# Editing a nanobody against a DUF4286 domain-containing protein

The target is a DUF4286 domain-containing protein from Bacteroidota.

Target sequence: MLLYNVTFGVDKQIEQEWLLWMRENYIPAMMNTGTFISYKMYKVLTHEEEASVSYSVQCFAPSIEHVLQYLNEFAPKLVEAHRIRFKDQHVAFNTLLEEV

Starting nanobody, numbered sequentially rather than by an antibody scheme: QVQLVESGGGMVQPGGSLRLSCAASGFTDDNVLYAWVRRAPGKGPEWVSTIISGGGSIYYADSVKGRFTISRDNAKNTLYLQMNSLKPEDTALYYCARFDFNGYQPFGPSRVYWGQGTQVTVSS

A model of the two together, with the target as the first chain:
Amino acid sequence: MLLYNVTFGVDKQIEQEWLLWMRENYIPAMMNTGTFISYKMYKVLTHEEEASVSYSVQCFAPSIEHVLQYLNEFAPKLVEAHRIRFKDQHVAFNTLLEEV
Amino acid sequence: QVQLVESGGGMVQPGGSLRLSCAASGFTDDNVLYAWVRRAPGKGPEWVSTIISGGGSIYYADSVKGRFTISRDNAKNTLYLQMNSLKPEDTALYYCARFDFNGYQPFGPSRVYWGQGTQVTVSS
């Protein structure tokens, strides 16, 4: 089991709009790719900054092949849609984790 | 400019061996993974093997486990695939790919780089 994690830092002014977009658009589209079996989404409680809030979006894949398929075939369109919507109001950090 | 160039393909009899190379032009990067992917005639792409540069974790498709070995020489910026006990089913165009996992940056398209491929033909 692999965990593809994206930690988003979003401007506080757009937090609720971003959460709604993620729930209604990004997460369903990501899950519909068939490359992940489940997801979890967490608000980061520590290291909070005055102007931004952070969220961990955790996508669980059965194998490295599923992650590579997502990144090569599906991620470009999904990420582009998010970038067009939220341009300069966010940053992201990507990590790939293996269960031990 | 990042470029990936595969070499080492050729014709070989069943049971034979080949070593594929993928030379990367550019600086050695952290937080990347490299993969070998093959495309047999009339078939879609099939993932073969992956190596994660920073941690050294290695993965193989079940069809090649025990026969193929992926490795990387960081000093030469070169990815290898040692292919032993080759079968006719291994006949394909073999590509290397690089997937970048960079640090903090705007959420954007994953950077995936592909080579042009090297042909491996296994026949009697």

All structures and binding effects here are computed, not measured.

## Ser110Val

What does Ser110Val do to the nanobody's binding?

Prediction: It enhances binding. In the binder's CDR3 loop, Ser110 only grazes target Leu71 and Ala75, whereas valine packs against target Leu71 and Asn94. Binder Phe101 also reaches that asparagine. The added packing probably outweighs the loss of two backbone hydrogen bonds from CDR3 to target His90 and Ala92. This mutant becomes the parent sequence.

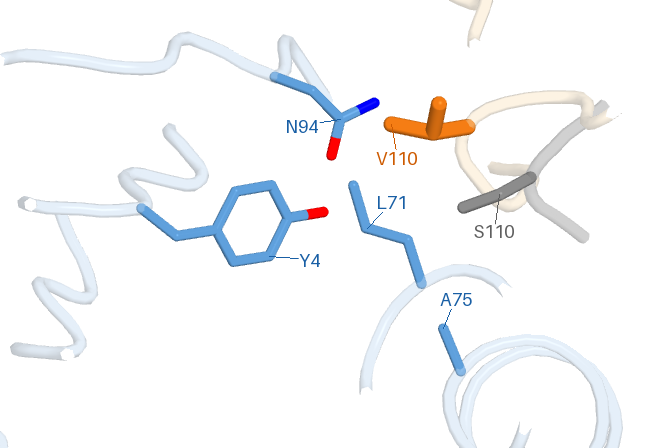
Ser110Val, with the old side chain gray, the new one orange, and target Tyr4, Leu71, Ala75 and Asn94 blue. Only one of the repeated predictions is pictured each time, with dashes for its possible hydrogen bonds; the description keeps to bonds found in a majority of the models.

## Tyr59Lys + Phe101Ile + Phe107Trp

Will the target be bound less tightly after Tyr59Lys + Phe101Ile + Phe107Trp?

Prediction: Yes, far less tightly. In CDR2, Lys59 replaces tyrosine's packing and hydrogen bond to target Glu98 with a salt bridge. In CDR3, the smaller Ile101 loses target Tyr4 and Asn94, while Trp107 leaves a largely nonpolar patch around target Phe8 and Val79 for Lys87 and Asp88. No single edit can be blamed, and none is kept.

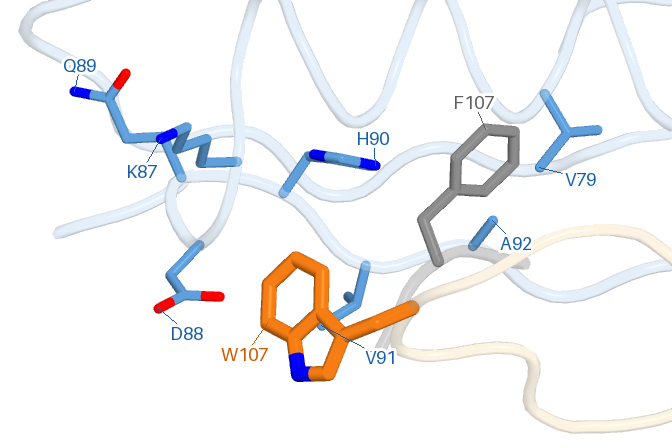
Phe107Trp with target Val79, Lys87, Asp88, His90 and Ala92.

## Gln105Ser

Is Gln105Ser a neutral change as far as binding goes?

Prediction: Yes, about neutral. Either CDR3 side chain rests against target Val91, suggesting that glutamine's extra length adds little. The parent sequence stays.

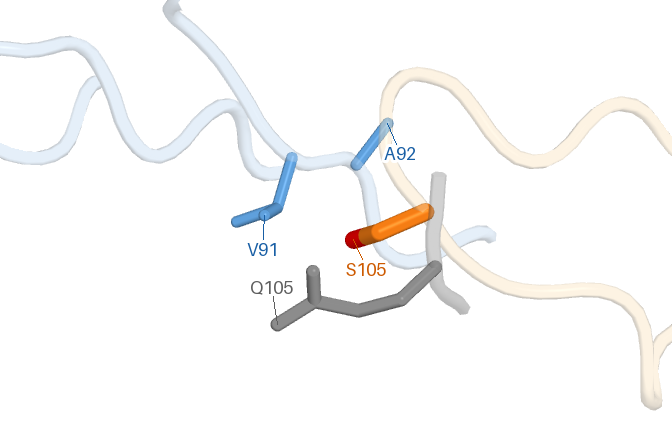
Gln105Ser beside target Val91 and Ala92.

## Phe107Tyr

What is the call on Phe107Tyr: keep, cut, or indifferent?

Prediction: Indifferent; binding is roughly flat. With a hydroxyl added, the ring retains target Ala92 but loses Phe8, Val79, His82 and His90, so those contacts may be worth little. The edit is not carried forward.

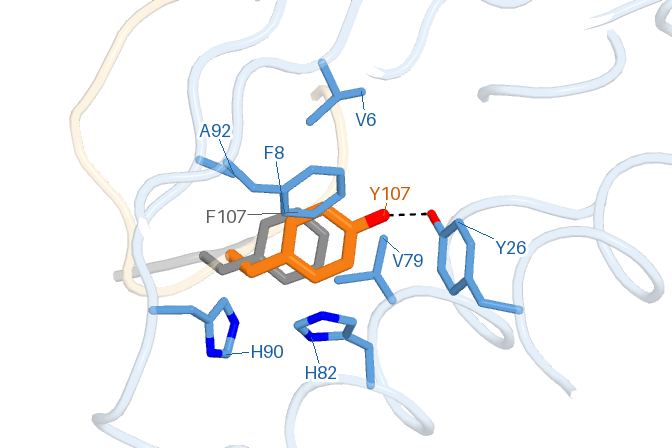
Phe107Tyr with target Phe8, Val79, His82, His90 and Ala92.

## Thr50Leu + Phe101Trp + Pro106Lys

Does the Thr50Leu + Phe101Trp + Pro106Lys mutant gain or lose affinity?

Prediction: It loses affinity. Leu50 in CDR2 extends threonine's contact with target Ile64 to Leu68. Trp101 hydrogen-bonds to the backbone of target Asn94 but loses Tyr4, and Lys106, like the proline, only skims the target. The binder shifts, perhaps to fit the added bulk, though the edits' effects cannot be separated. All are dropped.

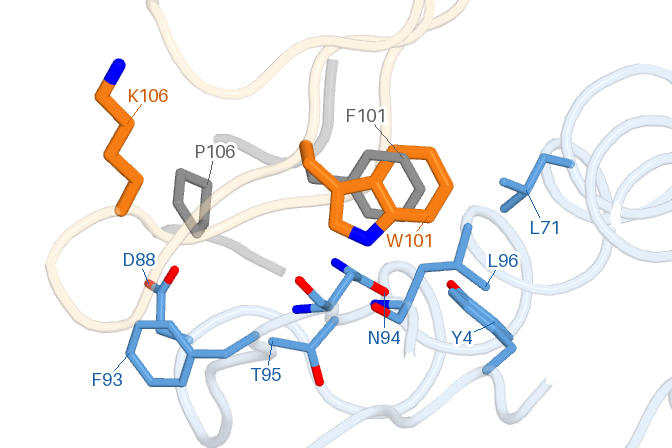
Phe101Trp + Pro106Lys with target Tyr4, Leu71, Asp88, Phe93 and Asn94.

## Pro106Ser

How does Pro106Ser affect binding?

Prediction: It enhances binding. Proline brushes target Asp88, and serine has no lasting contact. Nearby, however, binder Asn102 now packs against target Phe93 and hydrogen-bonds to the backbone of Asn94, while binder Tyr104 and Phe107 shed contacts. Removing proline's rigid ring may let CDR3 settle differently. This becomes the parent sequence.

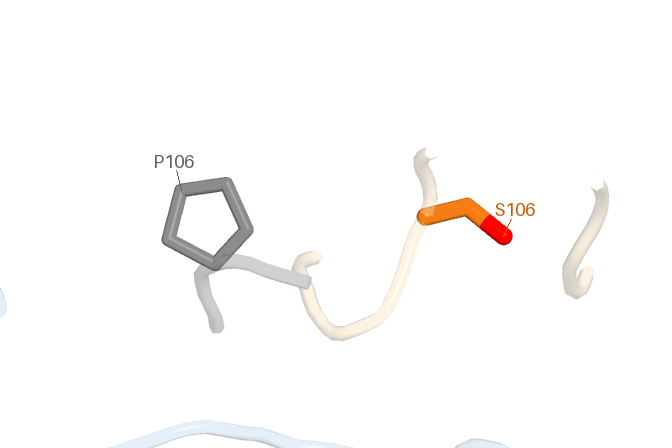
Pro106Ser, with the old binder laid onto the new pose.

## Gln105Ser alongside Ser106

Will the target be held less tightly if Gln105Ser is made in this parent sequence?

Prediction: No, about equally tightly. Neither residue at binder position 105 now engages the target steadily, which probably explains the indifference. Glutamine stays.

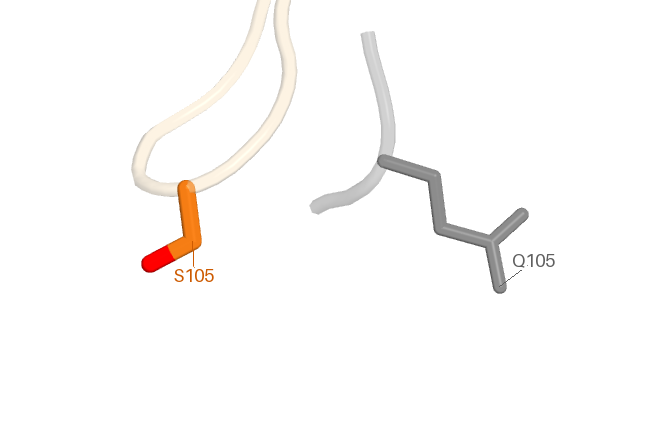
Gln105Ser, with the old binder superimposed on the new pose.

## Tyr59Trp + Phe99Ser + Gly108Gln

Is Tyr59Trp + Phe99Ser + Gly108Gln neutral for binding?

Prediction: No, it's detrimental. Binder Trp59 gains target Leu2 but loses the hydrogen bond to Glu98. In CDR3, Ser99 gives up the ring's packing against target Leu68, Leu71 and Asn72, and Gln108 loses glycine's backbone hydrogen bonds to target Ala92 and Asn94. The binder also moves. Any of these changes could contribute, and the parent sequence stands.

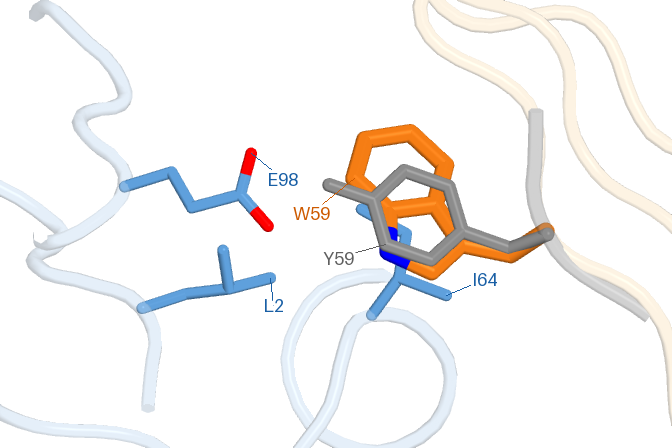
Tyr59Trp with target Leu2, Ile64 and Glu98.

## Pro109Leu

Keep, cut, or indifferent: where does Pro109Leu fall?

Prediction: Indifferent; binding hardly moves. In CDR3, leucine keeps proline's contact with target Val79 and adds Pro76. Binder Asn102 loses its hold on target Phe93 and Asn94, so gains and losses may cancel. Proline stays.

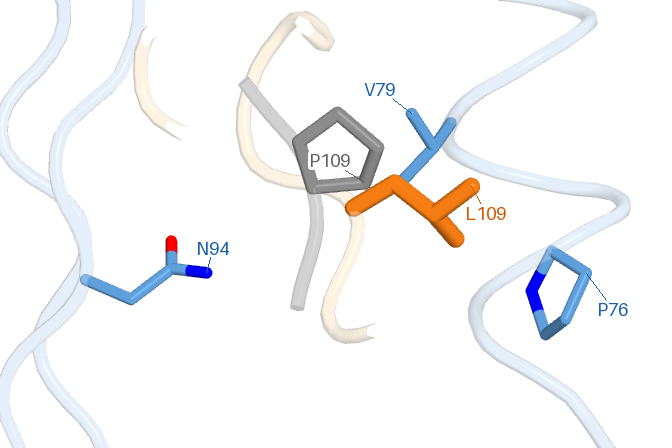
Pro109Leu with target Pro76, Val79 and Asn94.

## Phe99Val

Does the Phe99Val mutant gain or lose affinity for the target?

Prediction: It loses affinity. Phenylalanine spans the target's helical residues Leu68, Leu71 and Asn72, while valine reaches only Leu71. Binder Leu33 also loses target Leu68. Valine is hydrophobic but apparently too small for this surface, and the edit is dropped.

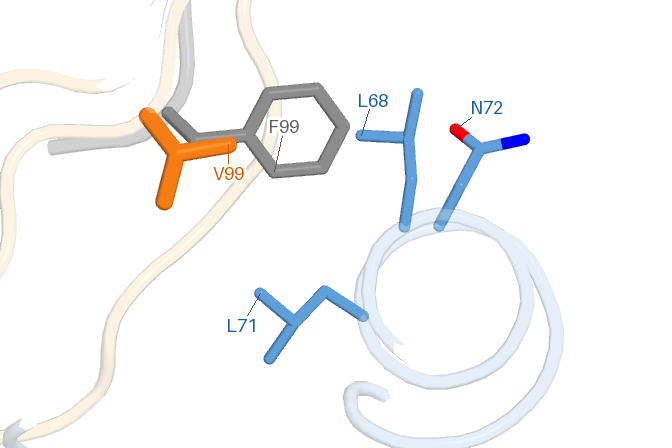
Phe99Val with target Leu68, Leu71 and Asn72.

## Ser106Arg

What does Ser106Arg do to binding?

Prediction: It leaves binding essentially unchanged. Neither side chain makes a lasting target contact, consistent with the earlier gain here coming from proline's removal. Serine stays.

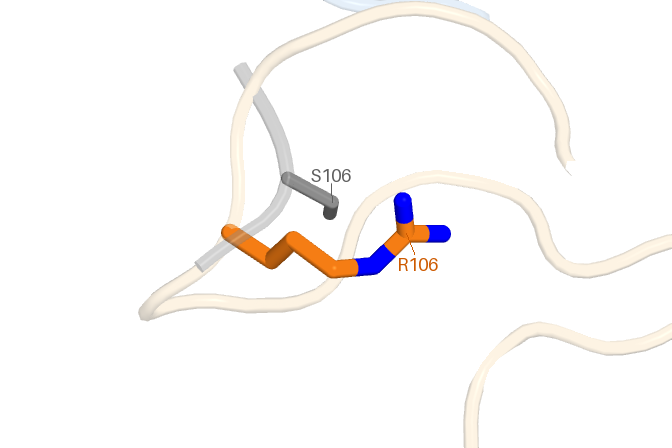
Ser106Arg in close-up, with no target residue near enough to draw.

## Tyr59Ile

Will the target be bound less tightly after Tyr59Ile?

Prediction: Yes, less tightly. Isoleucine still meets target Ile64 but loses tyrosine's packing and hydrogen bond with Glu98, presumably for want of its reach and hydroxyl. Binder Phe101 also slips off target Leu71. Tyrosine stays.

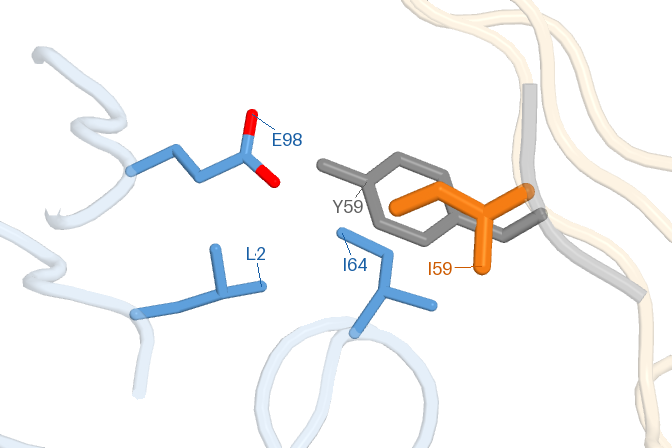
Tyr59Ile with target Leu2, Ile64 and Glu98.

## Phe101Ser

Is Phe101Ser a neutral change for binding?

Prediction: No, it's highly detrimental. The ring lies against target Tyr4, Leu71, Asn94, Thr95 and Leu96, bridging strands and helix. Serine offers only a hydrogen bond to target Asn94, and the binder repositions. A small polar group seems a poor substitute for that packing, and the edit is dropped.

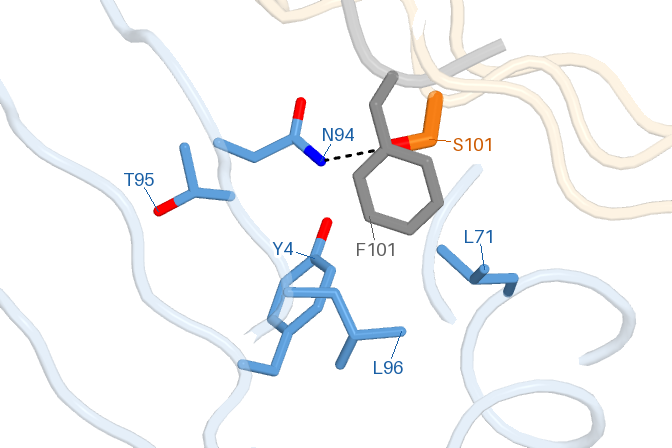
Phe101Ser with target Tyr4, Leu71, Asn94, Thr95 and Leu96.

## Pro109Met

What is the call on Pro109Met: keep, cut, or indifferent?

Prediction: Indifferent; binding is about level. Like leucine, methionine touches target Pro76 as well as Val79. Binder Phe101 loses target Tyr4 and Thr95, possibly offsetting the gain. The parent sequence is unchanged.

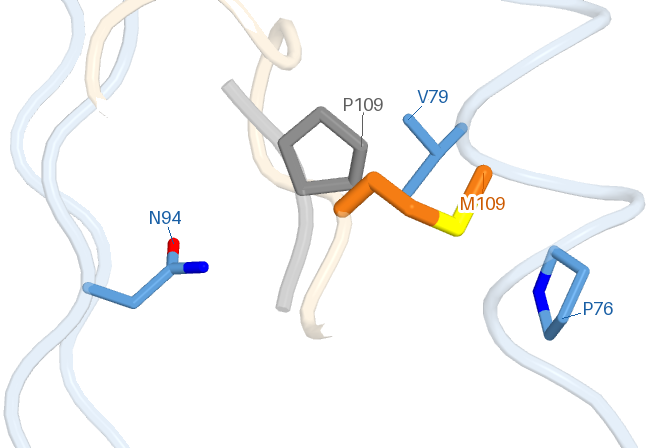
Pro109Met with target Pro76, Val79 and Asn94.

## Tyr59Leu

Does the Tyr59Leu mutant gain or lose affinity?

Prediction: It loses affinity. Like isoleucine, leucine keeps target Ile64 and gives up Glu98, suggesting that nonpolar contact alone is not enough here. Tyrosine is retained.

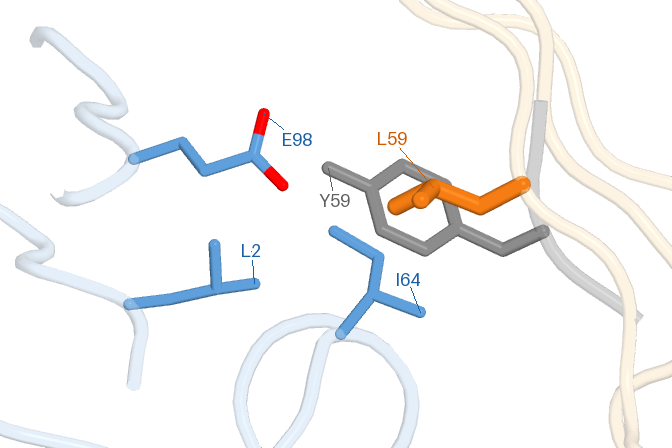
Tyr59Leu with target Leu2, Ile64 and Glu98.

## Tyr104Arg + Gln105Ser + Pro109Gly

What does Tyr104Arg + Gln105Ser + Pro109Gly do to binding?

Prediction: It enhances binding. In the parent sequence, CDR3 residues Tyr104 and Gln105 have no stable target partners. Now the positively charged Arg104 forms a salt bridge with target Glu49 and lies against Val91, while binder Ser105 makes a backbone-to-backbone hydrogen bond with target Ala92. Binder Gly109 only grazes target Val79, and binder Asn102 loses its contacts.

The salt bridge is a plausible contributor, and Gln105Ser alone is about neutral, but the credit belongs to the combination. All three edits are carried forward.

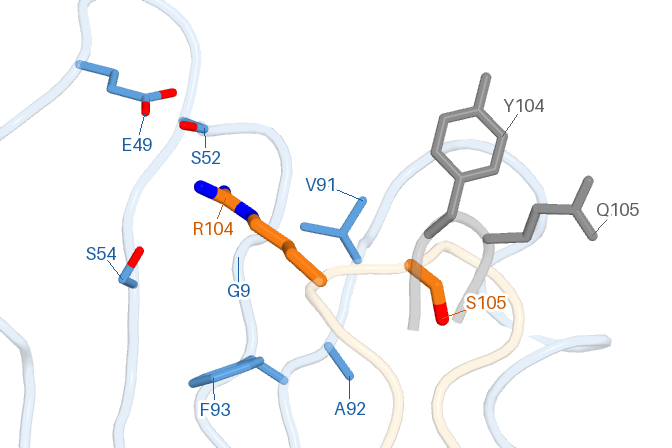
Tyr104Arg + Gln105Ser with target Glu49, Val91, Ala92 and Phe93, the old binder laid onto the new pose.

## Tyr34Met

Will the target be bound less tightly after Tyr34Met?

Prediction: No, about equally tightly. Neither side chain at this CDR1 position keeps contact with the target, so there is probably little to gain or lose. Tyrosine stays.

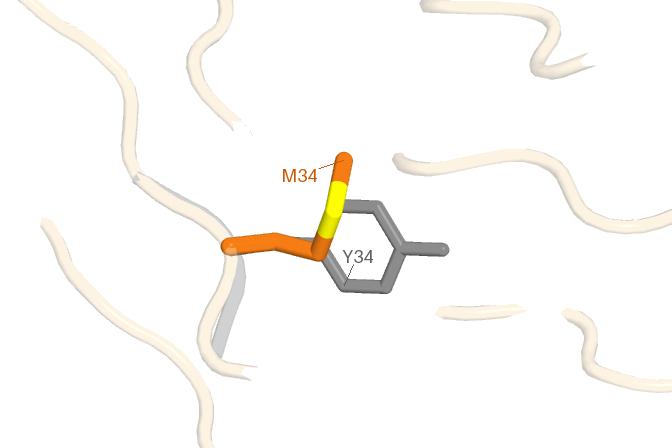
Tyr34Met in close-up, with no target residue near enough to draw.

## The resulting design and what the target wants

The best design carries Tyr104Arg + Gln105Ser + Pro106Ser + Pro109Gly + Ser110Val. It is predicted to bind far better than the starting nanobody, with a confidently modelled interface.

Final sequence: QVQLVESGGGMVQPGGSLRLSCAASGFTDDNVLYAWVRRAPGKGPEWVSTIISGGGSIYYADSVKGRFTISRDNAKNTLYLQMNSLKPEDTALYYCARFDFNGRSSFGGVRVYWGQGTQVTVSS

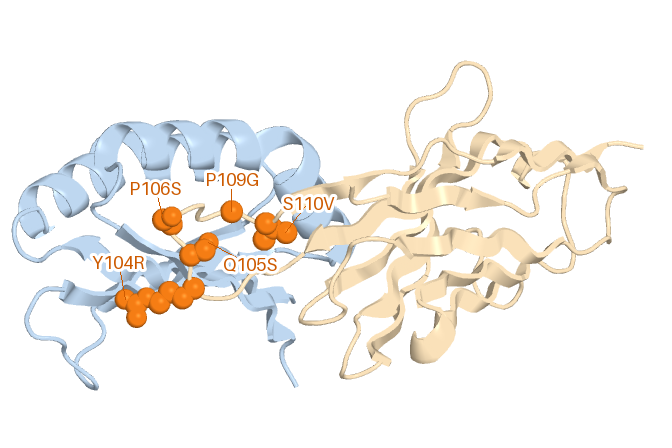
The whole final complex, with the target pale blue, the binder pale orange and the edited side chains as orange spheres.

The predictions favor broad nonpolar coverage of the target's helical Ile64, Leu68 and Leu71. Binder Phe99 and Phe101 provide large rings, with Phe101 also reaching the neighboring strands, and position 110 does better with valine than serine. Binder Tyr59 combines packing against target Ile64 with a hydrogen bond to Glu98. Binder Leu33, Trp47, Val112 and Trp114 also contact the helical surface, though no mutant tests them.

Along the target's strand, the favored CDR3 makes backbone hydrogen bonds from Ser105 and Gly108 to target Ala92 and Asn94, and places Arg104 by target Glu49, a pairing tested only in combination. Binder position 106 seems to prefer freedom from proline, with serine and arginine faring alike.

The predictions argue against shrinking binder Phe99 or, especially, Phe101, and against an aliphatic replacement for Tyr59. Larger hydrophobic residues at binder position 109 bring no predicted benefit, a reminder to weigh each new contact against what the rest of the loop gives up.